# Shaping an antibody interface against profilin

A binder at this site on a Dictyosteliales profilin had to cover hydrophobic side chains on a helix and neighboring strands while accommodating the acidic and basic groups scattered among them. Burying nonpolar surface is generally favorable, but stripping water from a charge is costly unless a partner takes its place.

Target sequence: MIERKDKFYKEFLENNLFYATIILNLNGASIAYNKSPQMGEADQIIKGFKNIKKWNTIQLMGEQYNIYIRENNRVYGQNEKHGCIVVKTKKAYIIGVYIKKLELLPRVSYMEKFCKTYEEEDIIKADEKEKFVF

Starting antibody Fv: VH: QVQLVQSGAEVKKPGASVKVSCKASGYTSPLAVIHWVRQAPGQGLEWMGETFLYSDVETYNEKFKGKATMTRDTSTSTAYMELSSLRSEDTAVYYCTIPDLKRGGLRYWGQGTLVTVSS VL: DIVMTQTPLSLSVTPGQPASISCRSSQSLLVSDGDSYLEWYLQKPGQSPKLLIYKASNRASGVPDRFSGSGSGTDFTLKISRVEAEDVGVYYCFQVLQSPLTFGQGTKLEIK

Predicted starting complex, target first:
């Protein structure tokens, strides 16, 4: 399992808003995490986003979550102990799990900022490669 | 523009129940969350719980479990709070409020609903 | 539960003079993004509460700049640089980090 150690991922993996954080590429391979996903969980996430309207439960780290809000490219789930936010970006699935008694809105705000920055970083690096290929 | 309009004042006898409504308009997020806050006469504010307008998810302050039931009508963007087995200490103003998702904070407040419980 | 403690509970201020209200939380409200999830509200007589400050130091839209919030973690302060007659009411701090969400006891501000 390869874990990225640059400052950008470190902030996501070590924040105190989430008890667990996971980044998967769009093929389901783990890019970074502070708690390991279990076998089959990435494939279910990929399949779930292909038919988001019929996606009712999600498993993360062996725990089941009931999906209660579905938006375009993100889902919100909960069980008795935890809540989760799962976002599909252009290049990755960004996953945060938090202790349920913690409020949702700070976590939503953080995830929106992180995902926006994540996509901008990838755009900058892609432009640098294309520029360099001149 | 976001507005929250609550149902009118209620006078109830002990043992009865009451259902307070809160209609939201101008709020278009699926993450719309209505909070309920009570204020007994001459006292401070007390958070009772929260409910999503467009999902069957609610969180109660444990103090009010069994007393309060929060529901919703998604088609009318209306949240409800029912108080059961009313007692005199349930006399209070009940506010609904909804956060500003971009900036944070409970920015939009209903006008409050006075519930008076007396024999 | 996170307990929010305000001091003083009552304040009498001559118009034009400053006022300061303290709020202390029993647990840190600081998040790793650098924000503290603490809000300040004013409830004027006969009105619904009104948001003044969010994330400890950000003024809500329409709030005069004589109001300022400061602090981080567990210790927070609301300051009014020059109190006006319209500032009369009860001020509440409120934590939005952890359920159950909790208010301070309130600080009643009166004009001398």
């Amino acid at each position: 399992m390869i874990e990225r150690k640059d400052k950008f991922y470190k902030e996501f993996l070590e924040n105190n808003l989430f008890y667990a954080t996971i980044i998967l590429n769009l093929n389901g391979a783990s890019i970074a995490y502070n708690k390991s996903p279990q076998m089959g969980e990435a494939d279910q996430i990929i399949k779930g986003f292909k038919n988001i309207k019929k996606w009712n439960t999600i498993q993360l780290m062996g725990e089941q979550y009931n999906i209660y809000i579905r938006e375009n490219n993100r889902v919100y789930g909960q069980n008795e102990k935890h809540g989760c936010i799962v976002v599909k970006t252009k290049k990755a699935y960004i996953i945060g799990v938090y202790i349920k008694k913690l409020e949702l809105l700070p976590r939503v705000s953080y995830m929106e900022k992180f995902c926006k920055t994540y996509e901008e970083e990838d755009i900058i690096k892609a432009d640098e490669k294309e520029k360099f290929v001149f | 523009q976001v507005q929250l309009v609550q149902s009118g004042a209620e006078v109830k006898k002990p043992g009865a129940s009451v259902k307070v409504s809160c209609k939201a308009s101008g709020y278009t997020s699926p993450l719309a969350v209505i909070h309920w806050v009570r204020q007994a006469p001459g006292q401070g504010l007390e958070w009772m719980g929260e409910t999503f307008l467009y999902s069957d998810v609610e969180t109660y302050n444990e103090k009010f479990k069994g007393k309060a039931t929060m529901t919703r009508d998604t088609s009318t963007s209306t949240a409800y709070m029912e108080l059961s087995s009313l007692r005199s200490e349930d006399t209070a103003v009940y506010y609904c409020t909804i956060p500003d998702l971009k900036r944070g904070g409970l920015r939009y407040w209903g006008q409050g609903t006075l519930v008076t419980v007396s024999s | 539960d996170i307990v929010m403690t305000q001091t003083p509970l009552s304040l009498s201020v001559t118009p034009g003079q400053p006022a300061s209200i303290s709020c202390r939380s029993s647990q840190s409200l600081l998040v790793s993004d650098g924000d503290s999830y603490l809000e300040w509200y004013l409830q004027k007589p006969g009105q619904s509460p009104k948001l003044l400050i969010y994330k400890a130091s950000n003024r809500a839209s329409g709030v005069p700049d004589r109001f300022s919030g400061s602090g981080s973690g567990t210790d927070f302060t609301l300051k009014i640089s020059r109190v006006e007659a319209e500032d009369v009411g009860v001020y509440y701090c409120f934590q939005v980090l952890q359920s159950p969400l909790t208010f301070g006891q309130g600080t009643k501000l009166e004009i001398k």

Antibody residues are marked HC (heavy chain) or LC (light chain) and numbered sequentially along each chain; unmarked residues belong to profilin. All structures and binding outcomes here came from computation, with no experimental measurement. Each round modified the incumbent, the best design so far, and was compared with it.

## The helix and its flanks

Round 1 changed HC Glu58 to Lys and LC Tyr37 to Trp. The glutamate had no stable target contact, while the tyrosine lay against Pro106. Predicted affinity increased, and the pair became part of the incumbent. HC Lys58 also made no lasting contact, but the tryptophan spanned Leu105, Pro106 and Ser109, and LC Asp35 gained a salt bridge to Lys113. Broader coverage of the helix plausibly outweighed some lost HC packing, though neither substitution was tested alone.

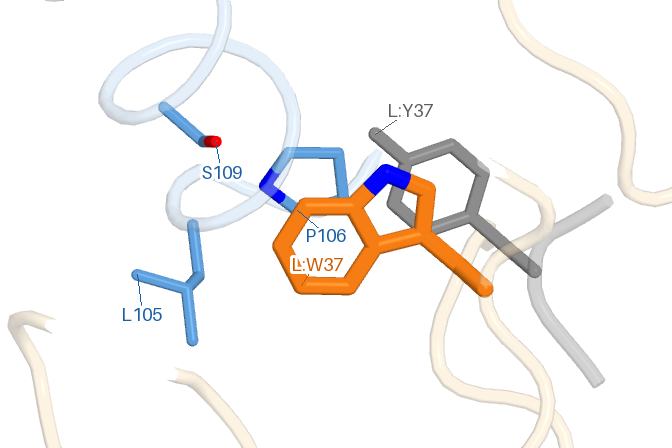
LC Tyr37 to Trp beside Leu105, Pro106 and Ser109, with the old side chain gray, the new one orange and target residues blue. Throughout, dashed lines are the polar contacts of just the one model drawn; only those that persist from model to model count as bonds in the text.

Round 2 combined HC Leu31 to Asn with LC Asp33 to Asn. The leucine had rested on Ile69 and Tyr76; the aspartate had touched Tyr110 and paired with Lys113. Predicted affinity fell sharply. HC Asn31 gained a hydrogen bond to Glu71 but left Tyr76, and LC Asn33 lost the salt bridge. One new hydrogen bond apparently could not repay the lost packing and charge pairing.

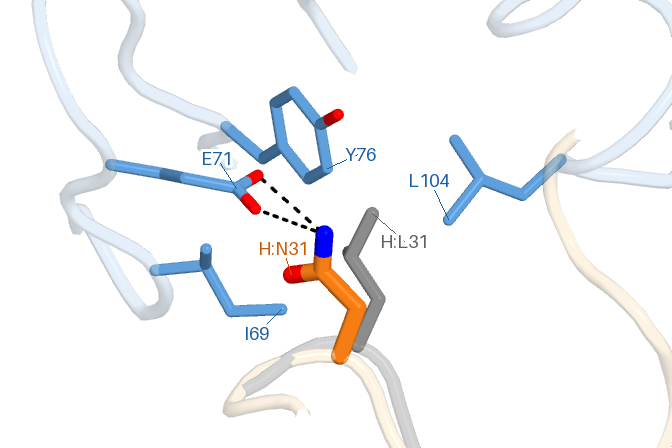
HC Leu31 to Asn with Ile69, Glu71, Tyr76 and Leu104.

## The light-chain loops

Round 3 changed LC Ser32, which touched Asn15 and hydrogen-bonded to Asn16, to Arg, and LC Leu97, which touched Pro106 and shared a backbone hydrogen bond with Glu103, to Ile. The pair was expected to reduce affinity. The arginine reached the backbone of Glu14 but abandoned Asn16; the isoleucine left Pro106 and added a backbone bond to Arg107. Losing the serine's compact hydrogen-bond network may have been the larger cost.

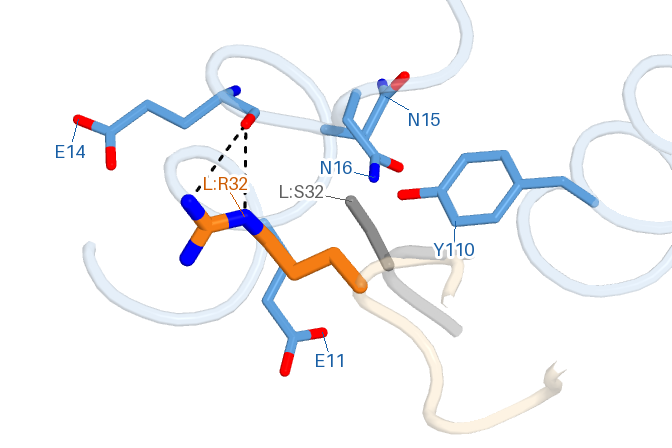
LC Ser32 to Arg with Glu11, Glu14, Asn15, Asn16 and Tyr110.

In round 4, LC Asp33 to Ser altered a partner of Tyr110 and Lys113, and LC Leu101 to Val shortened a side chain resting on Glu103. By the model, this variant was less likely to bind. Both packing contacts survived, leaving the missing Lys113 salt bridge as the likeliest explanation.

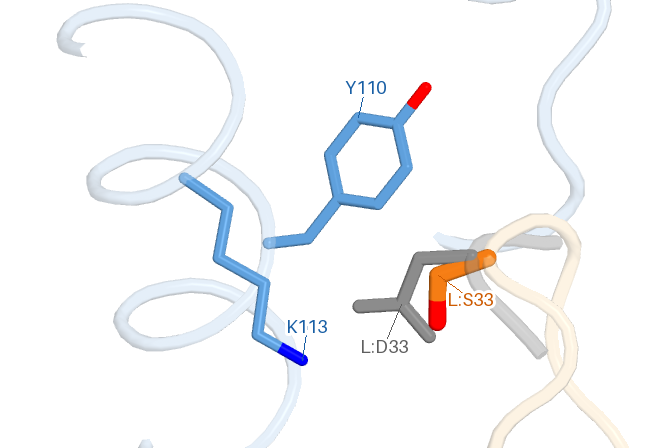
LC Asp33 to Ser near Tyr110 and Lys113.

## The strand surface around Tyr68

Round 5 paired HC Ser55 to Tyr with HC Val57 to Pro. Both original residues touched Tyr68, and the valine also met Gln78. Predicted affinity decreased. The tyrosine contacted Ile69 instead of Tyr68, while the proline kept the valine's partners. Either added bulk or a constrained backbone could have been responsible.

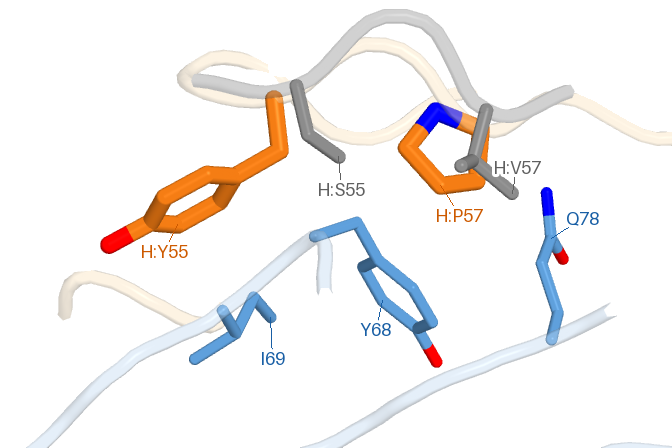
HC Ser55 to Tyr and HC Val57 to Pro with Tyr68, Ile69 and Gln78.

Round 6 changed only HC Ser55, the neighbor of Tyr68, to Met. This was predicted to destabilize the complex severely. Methionine touched Tyr68 and Ile69, but HC Phe52 lost its hold on Ile69, suggesting that the longer side chain intruded on existing packing.

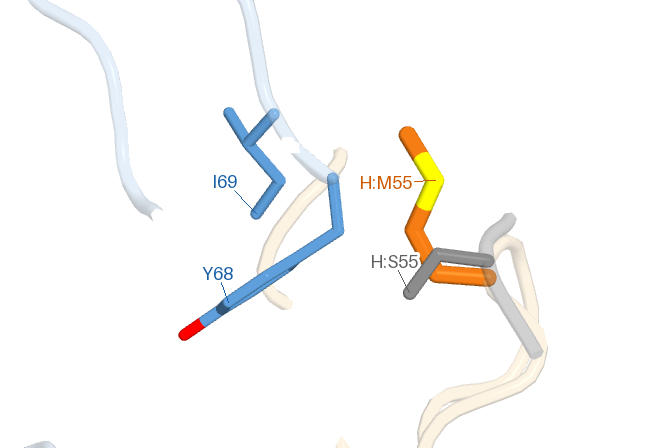
HC Ser55 to Met beside Tyr68 and Ile69.

## Lys113 and the hydrophobic center

Round 7 tested LC Asp33 to Asn alone, at the contact with Tyr110 and Lys113. The substitution was expected to reduce affinity. Asparagine kept Tyr110 but lost the salt bridge; since the two side chains have similar shapes, charge probably mattered. The steeper decline in round 2 suggested that HC Asn31 had carried its own penalty.

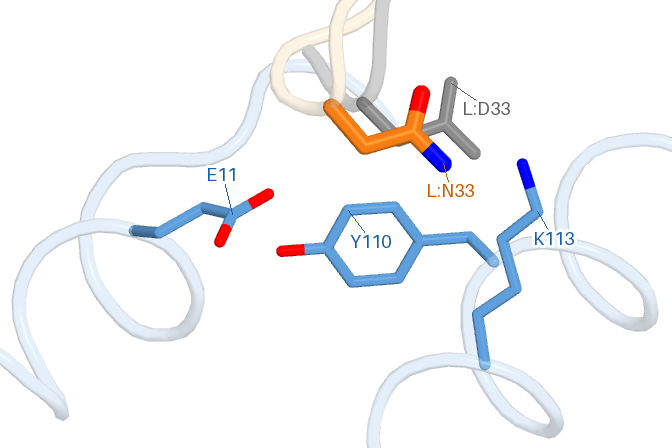
LC Asp33 to Asn with Glu11, Tyr110 and Lys113.

Round 8 replaced both salt-bridge partners of Lys113, through LC Asp33 to Val and LC Asp35 to Asn. The model made binding far less likely. It found no reliable arrangement of the complex, so new contacts could not be assigned, but the result fitted a need for negative charge here.

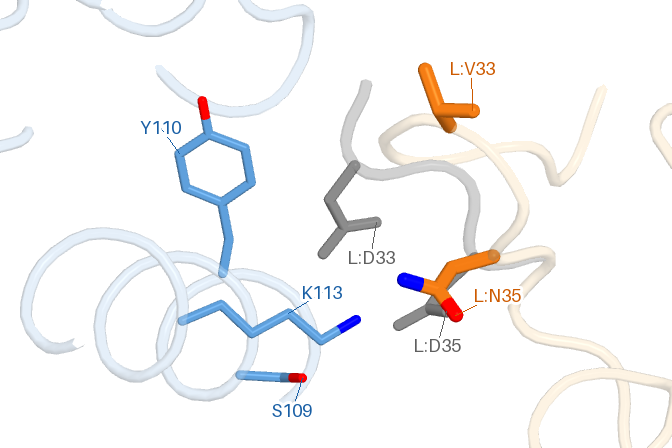
LC Asp33 to Val and LC Asp35 to Asn, overlaid on the earlier design's pose near Ser109, Tyr110 and Lys113.

Round 9 changed HC Phe52 to Asp and LC Trp37 to Phe. The original rings covered, respectively, Tyr68, Ile69 and Leu104, and Leu105, Pro106 and Ser109. Predicted affinity dropped steeply. Again the docking was uncertain. A carboxylate would suit that hydrophobic patch poorly, although the smaller LC ring may also have contributed.

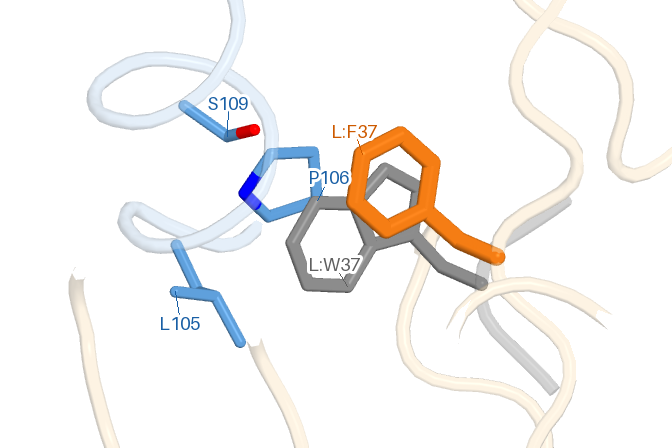
LC Trp37 to Phe with Leu105, Pro106 and Ser109.

Round 10 introduced HC Leu31 to Ile, against Ile69 and Tyr76, and LC Val31 to Leu, against Leu17. The pair was predicted to destabilize the complex. Both kept their partners and the isoleucine added Val108, yet LC Asp33 lost its salt bridge and LC Leu97 left Pro106. These conservative substitutions may have nudged neighboring loops.

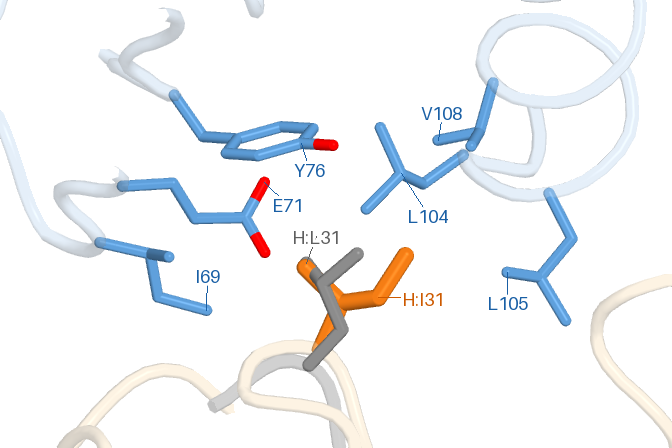
HC Leu31 to Ile among Ile69, Glu71, Tyr76, Leu104, Leu105 and Val108.

Round 11 combined HC Ser55 to Ala, beside Tyr68, with HC Pro99 to Arg, where proline only grazed Leu105. The pair was expected to enhance affinity and was carried forward. Alanine touched Tyr68 and Ile69 without displacing HC Phe52, arginine lay against Leu105, and HC Leu101 gained Leu104, Leu105 and Val108. Fuller hydrophobic packing was the likely benefit, though the credit could not be divided.

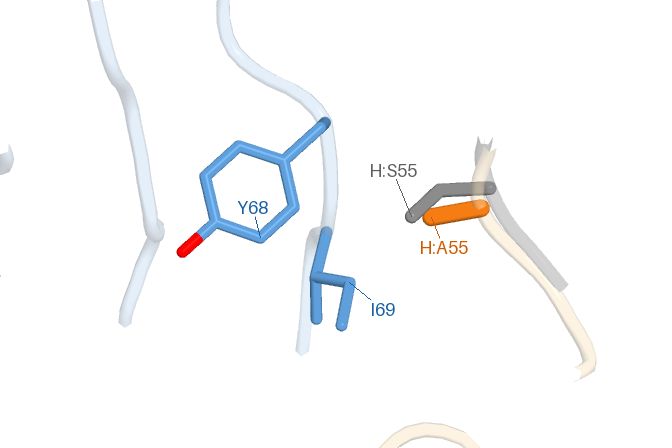
HC Ser55 to Ala beside Tyr68 and Ile69.

## The charged rim

Round 12 changed LC Asp35, paired with Lys113, to Trp, and LC Leu97, backbone-bonded to Glu103, to Val. Predicted affinity decreased. Valine kept the backbone bond, but tryptophan found no consistent partner and LC Asp33 also lost its bridge, so leaving Lys113 unpaired was the probable cost.

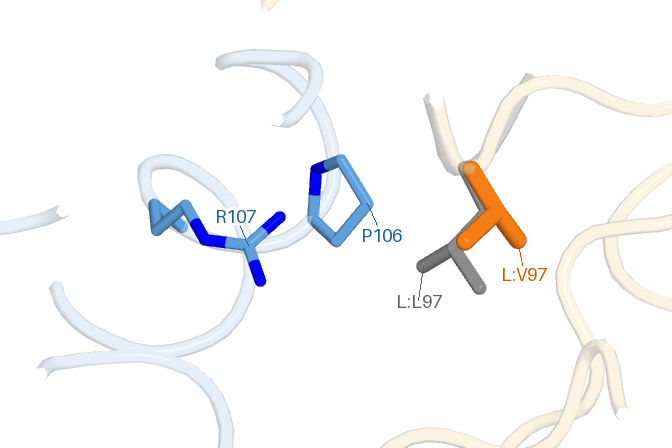
LC Leu97 to Val near Pro106 and Arg107.

Round 13 repeated LC Leu97 to Val at the Glu103 contact, now with HC Pro30 to Ile, where proline touched Glu71. Predicted affinity was essentially unchanged, and the incumbent stayed. The backbone bond persisted and isoleucine added Ile69. Unless these substitutions offset each other, LC Trp35 had been the main liability in round 12.

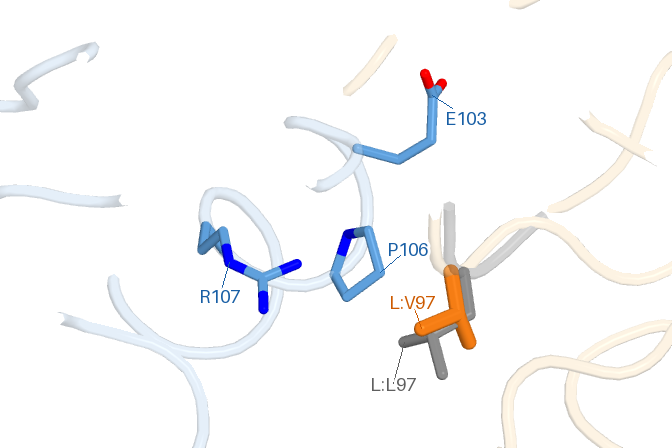
LC Leu97 to Val with Glu103, Pro106 and Arg107.

Round 14 changed HC Leu101, which covered Leu104, Leu105 and Val108, to Arg, and LC Trp37, on Leu105, Pro106 and Ser109, to Tyr. By the model, binding became much less likely. Arginine formed a salt bridge with Glu112 but sat near the like-charged Arg74, and tyrosine retained only Pro106. Uncovering the hydrophobic helix face probably outweighed the new ion pair.

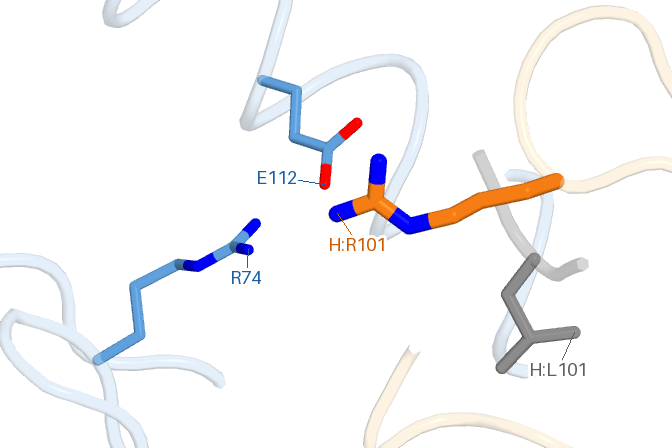
HC Leu101 to Arg near Arg74 and Glu112, with the old binder overlaid on the new pose.

Round 15 made the single substitution LC Leu97 to Glu, at the backbone bond to Glu103. It was predicted to stabilize the complex and entered the incumbent. Glutamate preserved that bond and added a salt bridge to Arg107. This pairing apparently more than covered the loss of contacts between HC Leu101 and Val108 and between HC Lys102 and Glu71.

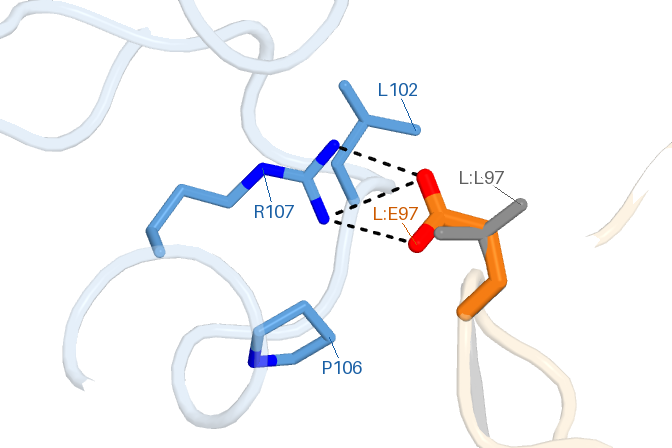
LC Leu97 to Glu with Leu102, Pro106 and Arg107, the old binder overlaid on the new pose.

Round 16 changed HC Leu31, touching Ile69, Glu71 and Tyr76, to Trp, and HC Glu50, close to the like-charged Glu103, to Arg. Predicted affinity barely moved, so neither was kept. Tryptophan retained those partners and hydrogen-bonded to Glu71, while arginine paired with Glu103. HC Phe52 lost Leu104, which may have cancelled the gains.

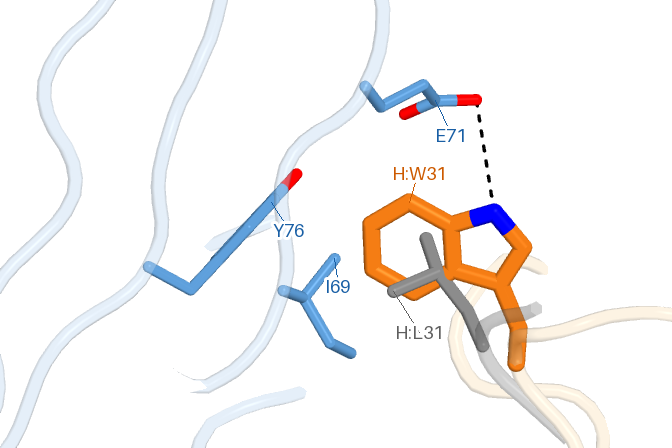
HC Leu31 to Trp with Ile69, Glu71 and Tyr76.

## The whole interface

The best design came from round 15 and carried HC Ala55, HC Lys58, HC Arg99, LC Trp37 and LC Glu97. Its interface was modelled with confidence, and its predicted affinity was far above that of the starting antibody.

Final sequence: VH: QVQLVQSGAEVKKPGASVKVSCKASGYTSPLAVIHWVRQAPGQGLEWMGETFLYADVKTYNEKFKGKATMTRDTSTSTAYMELSSLRSEDTAVYYCTIRDLKRGGLRYWGQGTLVTVSS VL: DIVMTQTPLSLSVTPGQPASISCRSSQSLLVSDGDSWLEWYLQKPGQSPKLLIYKASNRASGVPDRFSGSGSGTDFTLKISRVEAEDVGVYYCFQVEQSPLTFGQGTKLEIK

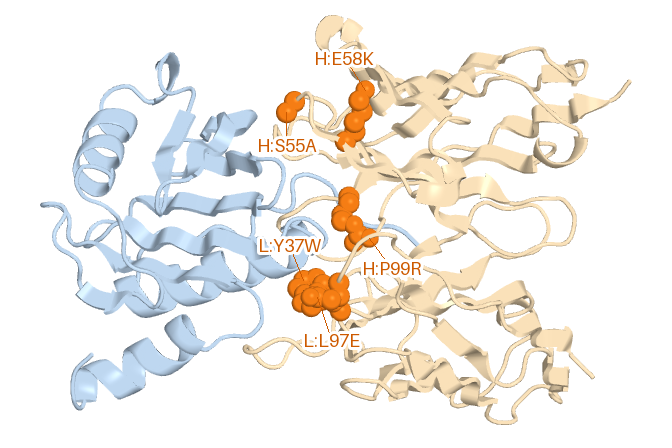
The final complex, with profilin pale blue, the antibody pale orange and side chains that differ from the start as orange spheres.

The predictions favored a hydrophobic center bordered by matched charges. Preferred designs covered Leu105 and Pro106 with LC Trp37 and HC Leu101, and the strands with HC Phe52 and a nonpolar residue at HC 31, leaving a small side chain at HC 55. Around this center, they placed LC Asp33 and LC Asp35 against Lys113, LC Glu97 against Arg107, and LC Ser32 against Asn16, with LC backbone bonds to Lys101 and Glu103. The predictions argued against neutralizing the aspartates, crowding HC 55, or trading central packing for an extra polar contact.